The target is a SnoaL-like domain-containing protein from Actinoplanes, possibly a single domain of it: MNGELAVVEEWLTAINSGDGARVESLSHEEVEIVGPRGRGRAPRAILSEWLGRSGFSSDPVRWFCGGDGRVVVEQQARWTDPATGAAQDSFRIGSFFRVTGGRVAAYERFDAGVAAALTAAGLDPERDEATR

The starting design is an 84-residue minibinder: SEEEVEEEVERLLAGLSEEERREILAAYLLEFPGRVDESFAAEIDRELVSVLRGASPSELKEALNEFLDRIWAKYFERRRRRRR

Predicted structure:
């Protein structure tokens, strides 16, 4: 249980540091990705490419864990213009991670919020909340 | 219509090889906040249709990266204007 949370925490910390190589090393060679524009399996390099182009970062707020590799994080997301460093957009989202073998195998972003992520993960917010 | 453009994108993607489709979808899946307005989303889809119709298979990845750079620049420009 705590190992999966640590993987996701390190993954999100790497995102916030702009460390695409670290994000990739914490991910399977191919990952299942679901984002605002669709879903599919992709090489993990997509994550570093997206990170460099989008200026995405986030502050985790609440954590949820199923004990079987399912991790949901509620986060305050931010998009920063990479050219200027200026904040451009910010809002509360949820993300659903599946961790296997100590690495992220799937990442699904729910820009509508954490309730959608919890529903997709099949986690109960009252039962499954974890401390980080 | 915006629905017609989305359907055209799906049709054009279906005509590609599985590897080509994975690479295109991977480049596109996470690119924008899900709260972009409908007119900007439609603009994104229309430009994507133009790229998919206009690029040869050998040029498609470069054309998509150029498209993504343009659309992100437009996204940041729109945000700067709203924040004036």
């Amino acid at each position: 249980m705590n190992g999966e949370l640590a993987v996701v925490e390190e993954w999100l910390t790497a995102i916030n540091s702009g460390d695409g190589a670290r994000v990739e090393s914490l991910s399977h060679e191919e990952v299942e990705i679901v984002g605002p524009r669709g879903r599919g399996r992709a090489p993990r390099a997509i994550l570093s490419e997206w990170l460099g182009r989008s200026g995405f970062s986030s502050d985790p707020v609440r954590w949820f864990c199923g004990g079987d590799g399912r991790v949901v994080v509620e986060q305050q997301a931010r998009w920063t213009d990479p050219a200027t460093g200026a904040a451009q957009d910010s809002f509360r989202i949820g993300s659903f991670f599946r961790v296997t073998g100590g690495r992220v195998a799937a990442y699904e972003r729910f820009d509508a919020g954490v309730a959608a992520a919890l529903t997709a993960a099949g986690l109960d917010p009252e039962r499954d909340e974890a401390t980080r | 219509s915006e629905e017609e453009v989305e359907e055209e994108v799906e049709r054009l993607l279906a005509g590609l090889s599985e590897e080509e489709r994975r690479e295109i979808l991977a480049a596109y899946l996470l690119e924008f906040p899900g709260r972009v307005d409908e007119s900007f989303a439609a603009e994104i889809d229309r430009e994507l249709v133009s790229v998919l119709r206009g690029a040869s298979p050998s040029e498609l990845k470069e054309a998509l990266n150029e498209f993504l750079d343009r659309i992100w620049a437009k996204y940041f420009e729109r945000r700067r204007r709203r924040r004036r």

The binder's second helix and the loop after it lie against the target's Ile33, Ile46, Trp50 and Tyr107, and reach Arg37, Trp79 and Phe91. Its fourth helix runs past the target's Arg53 and Ser54 toward Asp81, Gln88 and Asp89, so the site mixes nonpolar surfaces with charges of both signs. All structures here, and all effects on binding, are computed predictions rather than measurements. Replacements are always in the binder, and each variant is built on and compared with the current lead, initially the starting design.

The variant carrying Arg22→Lys, Ala26→Ile and Arg80→Gln is predicted to fall far short of the current lead. Arg22, in the second helix, forms a salt bridge with the target's Glu30, and nearby Ala26 rests against the target's Ala42 and Ile46. Arg80, in the fourth helix, pairs with the target's Asp81. The variant cannot be placed reliably on the target. Crowding by isoleucine or the loss of a charge pair could be responsible, but the effects cannot be separated.

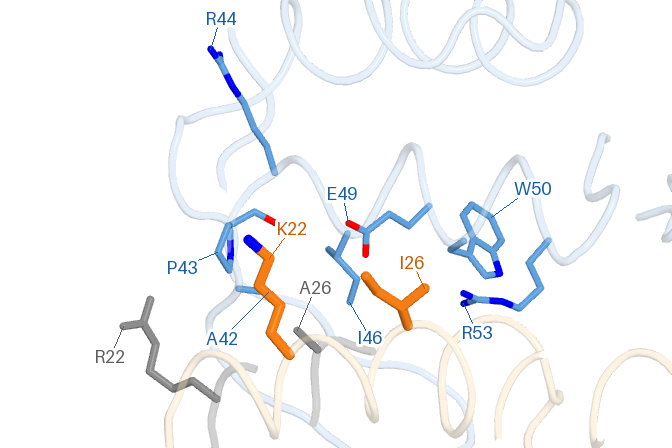
Ala26→Ile and Arg22→Lys laid onto the earlier pose near the target's Ala42 and Ile46, with old side chains gray, new ones orange and target residues blue. In every panel, a dashed line is a polar contact in that particular model; some don't hold up in repeat predictions, and the text doesn't count them.

With Arg83→Tyr, the modelled association seems to hold, and the lead stays. Arg83, at the end of the fourth helix, hydrogen bonds to the backbone of the target's Ala87, whereas tyrosine finds no lasting partner. Binder Arg22 also loses its salt bridge, and Leu29 some of its packing. These contacts appear to contribute little.

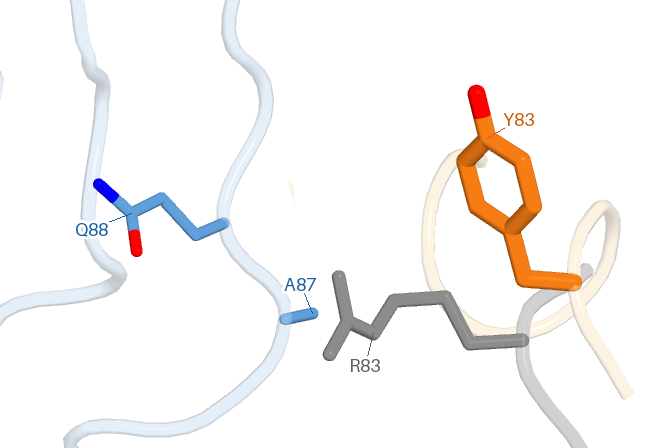
Arg83→Tyr beside the target's Ala87 and Gln88.

Following Glu6→Arg, the complex is predicted to be more stable, and this variant becomes the current lead. Position 6 lies in the first helix, and neither side chain touches the target consistently. Reversing the charge might affect the binder's own fold or its longer-range electrostatics, but the contacts do not explain the gain.

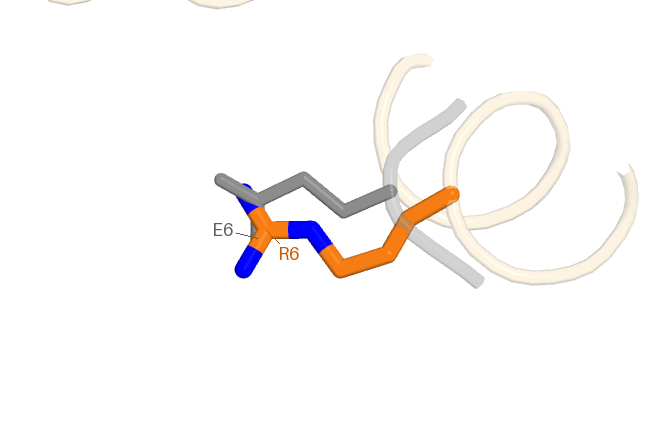
Glu6→Arg, with no target residue close enough to be drawn.

Under Arg35→Gly, predicted binding is worse, so the replacement is dropped. In the current lead, this loop arginine lies against the target's Phe91 and hydrogen bonds to the backbone of its Arg92 and Asp111. Glycine keeps none of this. Binder Tyr28, Gly34 and Tyr75 lose hydrogen bonds too, although Leu25 and Leu30 gain some packing. A second consecutive glycine may leave the loop too flexible.

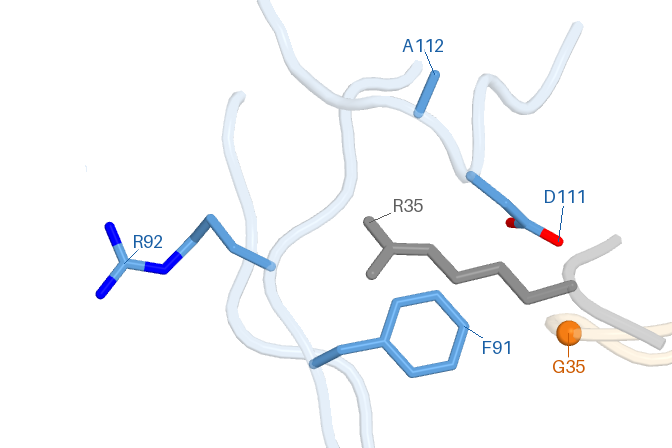
Arg35→Gly near the target's Phe91, Arg92 and Asp111.

Upon Ala26→Val, Tyr28→Lys and Arg79→Val, the complex is predicted to form far less readily, and the lead is unchanged. Ala26 touches the target's Ile46, Tyr28 lies against and hydrogen bonds to its Arg37, and Arg79 in the fourth helix pairs with its Asp89. No dependable arrangement emerges for the variant. It adds bulk at 26, puts a positive charge near an arginine and removes a salt bridge, any of which could be costly.

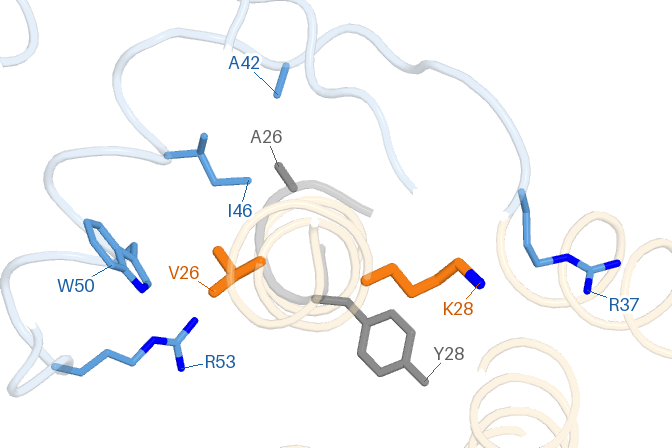
Ala26→Val and Tyr28→Lys with the target's Arg37, Ala42 and Ile46.

Predicted affinity after Arg35→Phe is about the same, and arginine stays. Phenylalanine does not reproduce the packing against the target's Phe91, but makes a backbone hydrogen bond to its Asp111. Set beside the glycine result, this suggests that a positive charge is optional here, and that a substantial side chain or a less flexible backbone matters more.

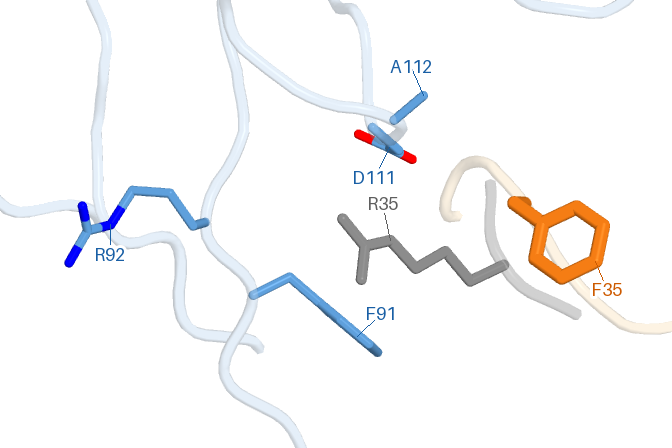
Arg35→Phe near the target's Phe91 and Asp111.

The combination Leu30→Met, Glu31→Ile and Phe32→Arg is predicted to underperform the current lead by a wide margin and is set aside. These residues span the turn from the second helix into the loop. Leu30 nestles against the target's Ile33, Trp50 and Tyr107, Glu31 pairs with its Arg53, and Phe32 lies along its Arg37. The variant has no trustworthy placement. Reshaped packing, a lost charge pair and repulsion between arginines are all plausible causes.

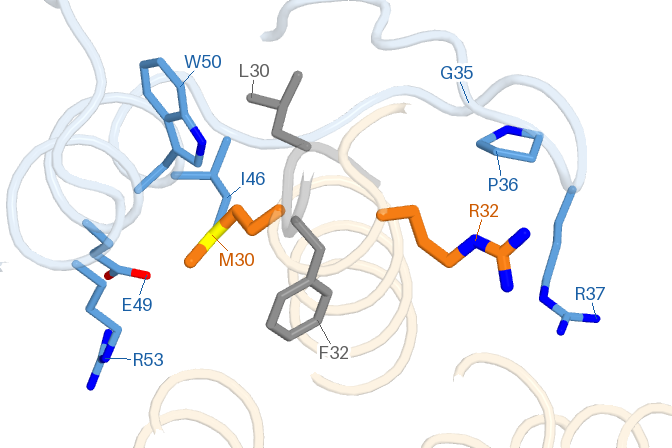
Leu30→Met and Phe32→Arg near the target's Arg37, Ile46 and Trp50.

With Leu30→Lys, the modelled association seems to deteriorate sharply, so leucine stays. Besides filling the nonpolar patch at the target's Ile33, Trp50 and Tyr107, Leu30 makes backbone hydrogen bonds to its Trp50 and Arg109. With lysine, no convincing complex is found. Burying a charge is expensive, and this patch probably needs a well-fitting hydrophobic side chain.

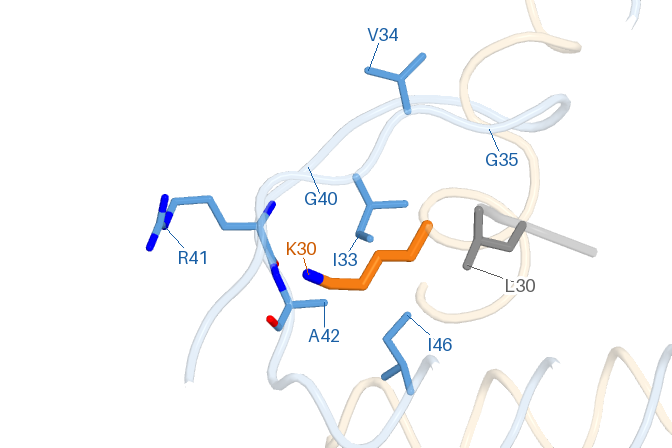
Leu30→Lys laid onto the earlier pose near the target's Ile33, Val34 and Ile46.

Following Ala26→Met, the complex is predicted to be far less stable, and alanine is kept. Its methyl group sits against the target's Ile46, while the methionine variant cannot be positioned with confidence. Methionine is also nonpolar, so size is the likely problem: the helix may approach the target too closely to admit more. That fits the isoleucine and valine variants, though both carried other replacements.

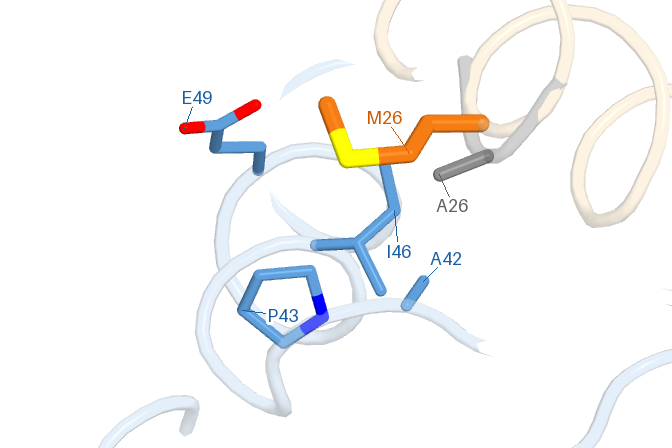
Ala26→Met near the target's Ala42, Pro43 and Ile46.

Under Glu31→Trp, predicted binding is worse, and the lead stands. Glutamate rests against the target's Trp50 and forms a salt bridge with its Arg53. Tryptophan only grazes Trp50, and the hydrogen bonds from binder Arg35 to target Asp111 and from binder Tyr75 to target Asp89 disappear. A large ring apparently cannot make up for an acid that complements Arg53.

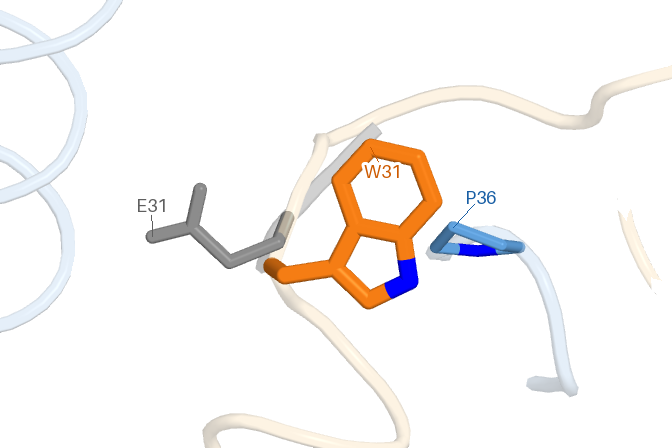
Glu31→Trp near the target's Pro36, with the old binder laid onto the new pose.

Upon Leu25→Val, Gly34→Pro and Ser58→Glu, the complex is predicted to form far more readily, and all three pass into the new lead. In the second helix, Val25 meets the target's Gly40, which Leu25 did not steadily reach. In the loop, Pro34 gives up glycine's backbone hydrogen bond to the target's Asp111 and settles against its Trp79 and Phe91. Position 58, in the fourth helix, stays out of contact. Binder Arg35 trades its bond to Asp111 for a salt bridge with the target's Asp89, and Arg6 now touches the target's Arg37. Proline suits aromatic faces and stiffens loops, making it an appealing explanation, but the credit belongs to the set.

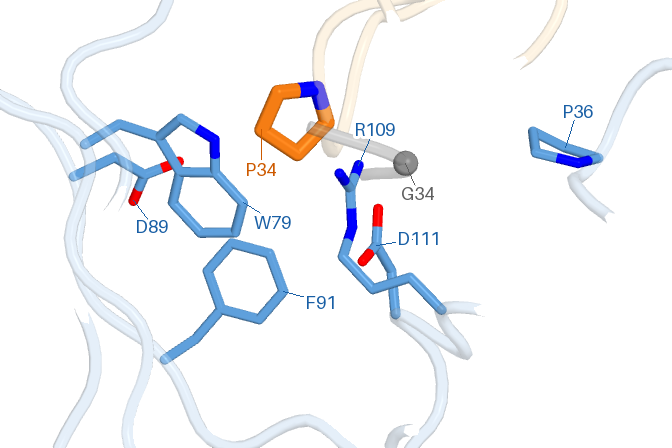
Gly34→Pro beside the target's Trp79, Phe91 and Asp111.

Predicted affinity after Phe76→Glu is greatly reduced, and the replacement is discarded. From the fourth helix, Phe76 covers the target's Trp79, Thr80, Asp81, Pro82 and Gln88. The glutamate variant yields no reliable complex, probably because it removes a broad packing surface and brings a negative charge close to Asp81.

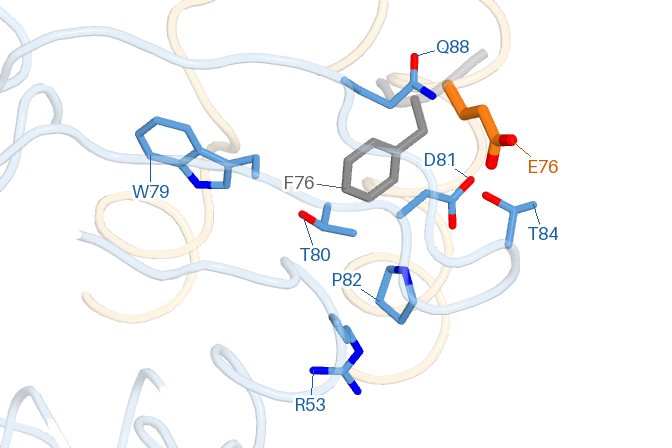
Phe76→Glu laid onto the earlier pose among the target's Trp79, Asp81, Pro82 and Gln88.

The variant with Tyr28→Phe, Phe32→Tyr and Trp72→Asp is predicted to trail the current lead by a long way and is not kept. Tyr28 and Phe32 both contact the target's Arg37, while Trp72, in the fourth helix, spans its Arg53, Ser54 and Trp79. The variant's position on the target is uncertain. Exchanging a large ring for a small acid is the most drastic change and so the natural suspect, though it is not tested alone.

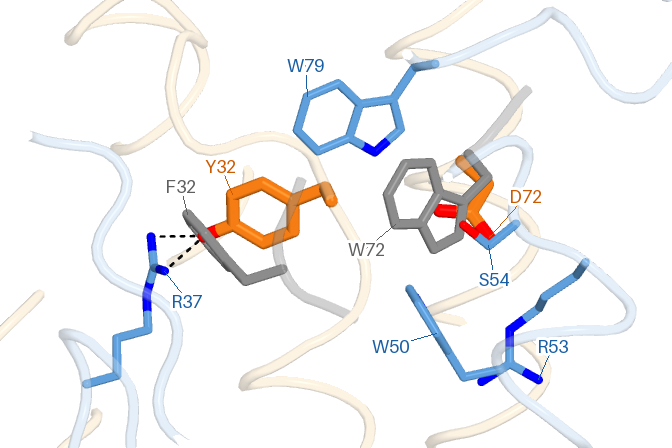
Trp72→Asp and Phe32→Tyr with the target's Arg37, Arg53, Ser54 and Trp79.

With Arg6→Gln, Pro34→Asn and Leu68→Asp, the modelled association seems to deteriorate severely, leaving the lead in place. Arg6 touches the target's Arg37 despite their like charges, Pro34 lies against its Trp79 and Phe91, and Leu68 in the fourth helix leans on its Arg53. No credible arrangement results. Aspartate might look like a good partner for Arg53, but arginine also offers a nonpolar stem, and the loss of packing at 34 and 68 may dominate.

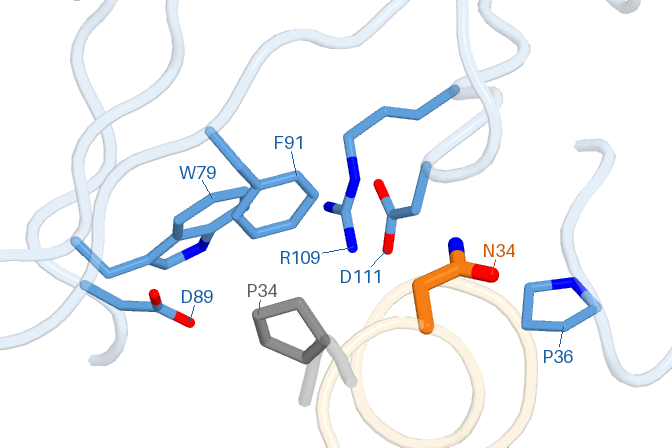
Pro34→Asn laid onto the earlier pose near the target's Trp79 and Phe91.

Following Leu30→Gly, Pro34→Met and Trp72→Met, the complex is predicted to be much less stable, and the lead is retained. The binder shifts on the target. Gly30 makes a backbone hydrogen bond to the target's Trp50 but loses leucine's packing, which by now extends to the target's Ile46 and Leu47. Met34 leaves the aromatic rings for the target's Val34 and Asp111, and Met72 makes no lasting contact. Binder Leu29 and Phe32 lose packing as well. The new backbone bonds seem a poor exchange for so much fitted surface.

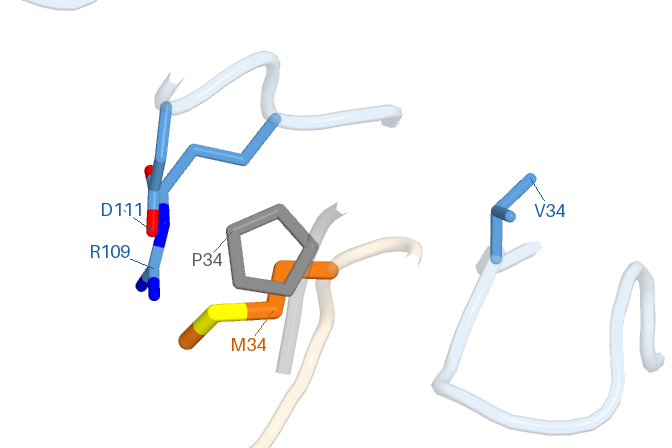
Pro34→Met near the target's Val34, Arg109 and Asp111, with the old binder laid onto the new pose.

Under Asp45→Thr, predicted binding is better, and the variant takes over as the current lead. Asp45, in the third helix, forms a salt bridge with the target's Arg37, whereas threonine has no steady partner. Binder Arg6 also parts from Arg37, ending a like-charge contact. Binder Arg22 leaves the target's Glu30 to lie against its Arg41 and bond with it backbone to backbone, while binder Glu19 comes near the similarly charged Glu30. The gain may reflect a reseating of the second helix, which shows why a salt bridge cannot be judged in isolation.

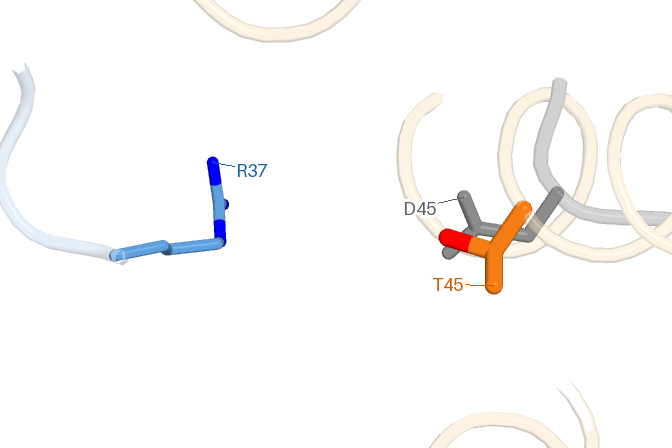
Asp45→Thr near the target's Arg37.

Upon Tyr28→Phe, the complex is predicted to form about as readily, so tyrosine stays. By this stage Tyr28 only brushes the target's Arg37, and phenylalanine makes no consistent contact. The hydroxyl appears dispensable in this lead.

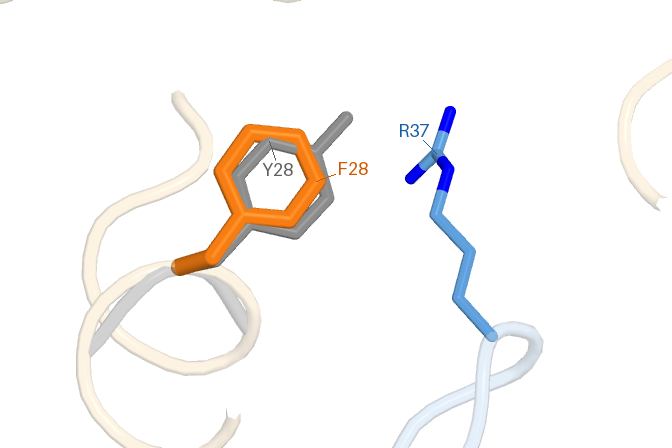
Tyr28→Phe near the target's Arg37.

The best design overall carries Glu6→Arg, Leu25→Val, Gly34→Pro, Asp45→Thr and Ser58→Glu. It is predicted to bind far better than the starting design, with a confidently modelled interface: SEEEVREEVERLLAGLSEEERREIVAAYLLEFPPRVDESFAAEITRELVSVLRGASPEELKEALNEFLDRIWAKYFERRRRRRR

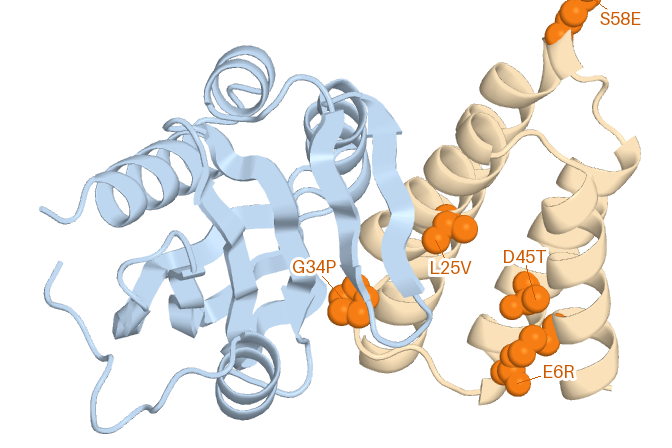
The final complex, with the target pale blue, the binder pale orange and the side chains that differ from the start as orange spheres.

For this target, the predictions favor close nonpolar packing supported by well-placed charges. Single replacements give the clearest guidance: a small alanine at binder position 26, leucine at 30 for the target's patch around Ile33 and Trp50, an acid at 31 for its Arg53, and an aromatic ring at 76 for the surface around its Trp79 and Pro82. Position 35 takes arginine or phenylalanine, and threonine is preferred to aspartate at 45. Arginine is favored over glutamate at 6, for reasons the contacts leave open.

Evidence from combined replacements is less certain, but supports valine at 25, proline at 34 against the target's Trp79 and Phe91, and leucine at 68 and tryptophan at 72 along its Arg53. Binder Asp69, Arg79 and Arg80 complement the target's Arg53, Asp89 and Asp81, though none is tested alone. Positions 28 and 83 tolerate the aromatic replacements tried singly. The predictions argue against bulk at 26, charge at 30 or 76, tryptophan at 31 and glycine at 35.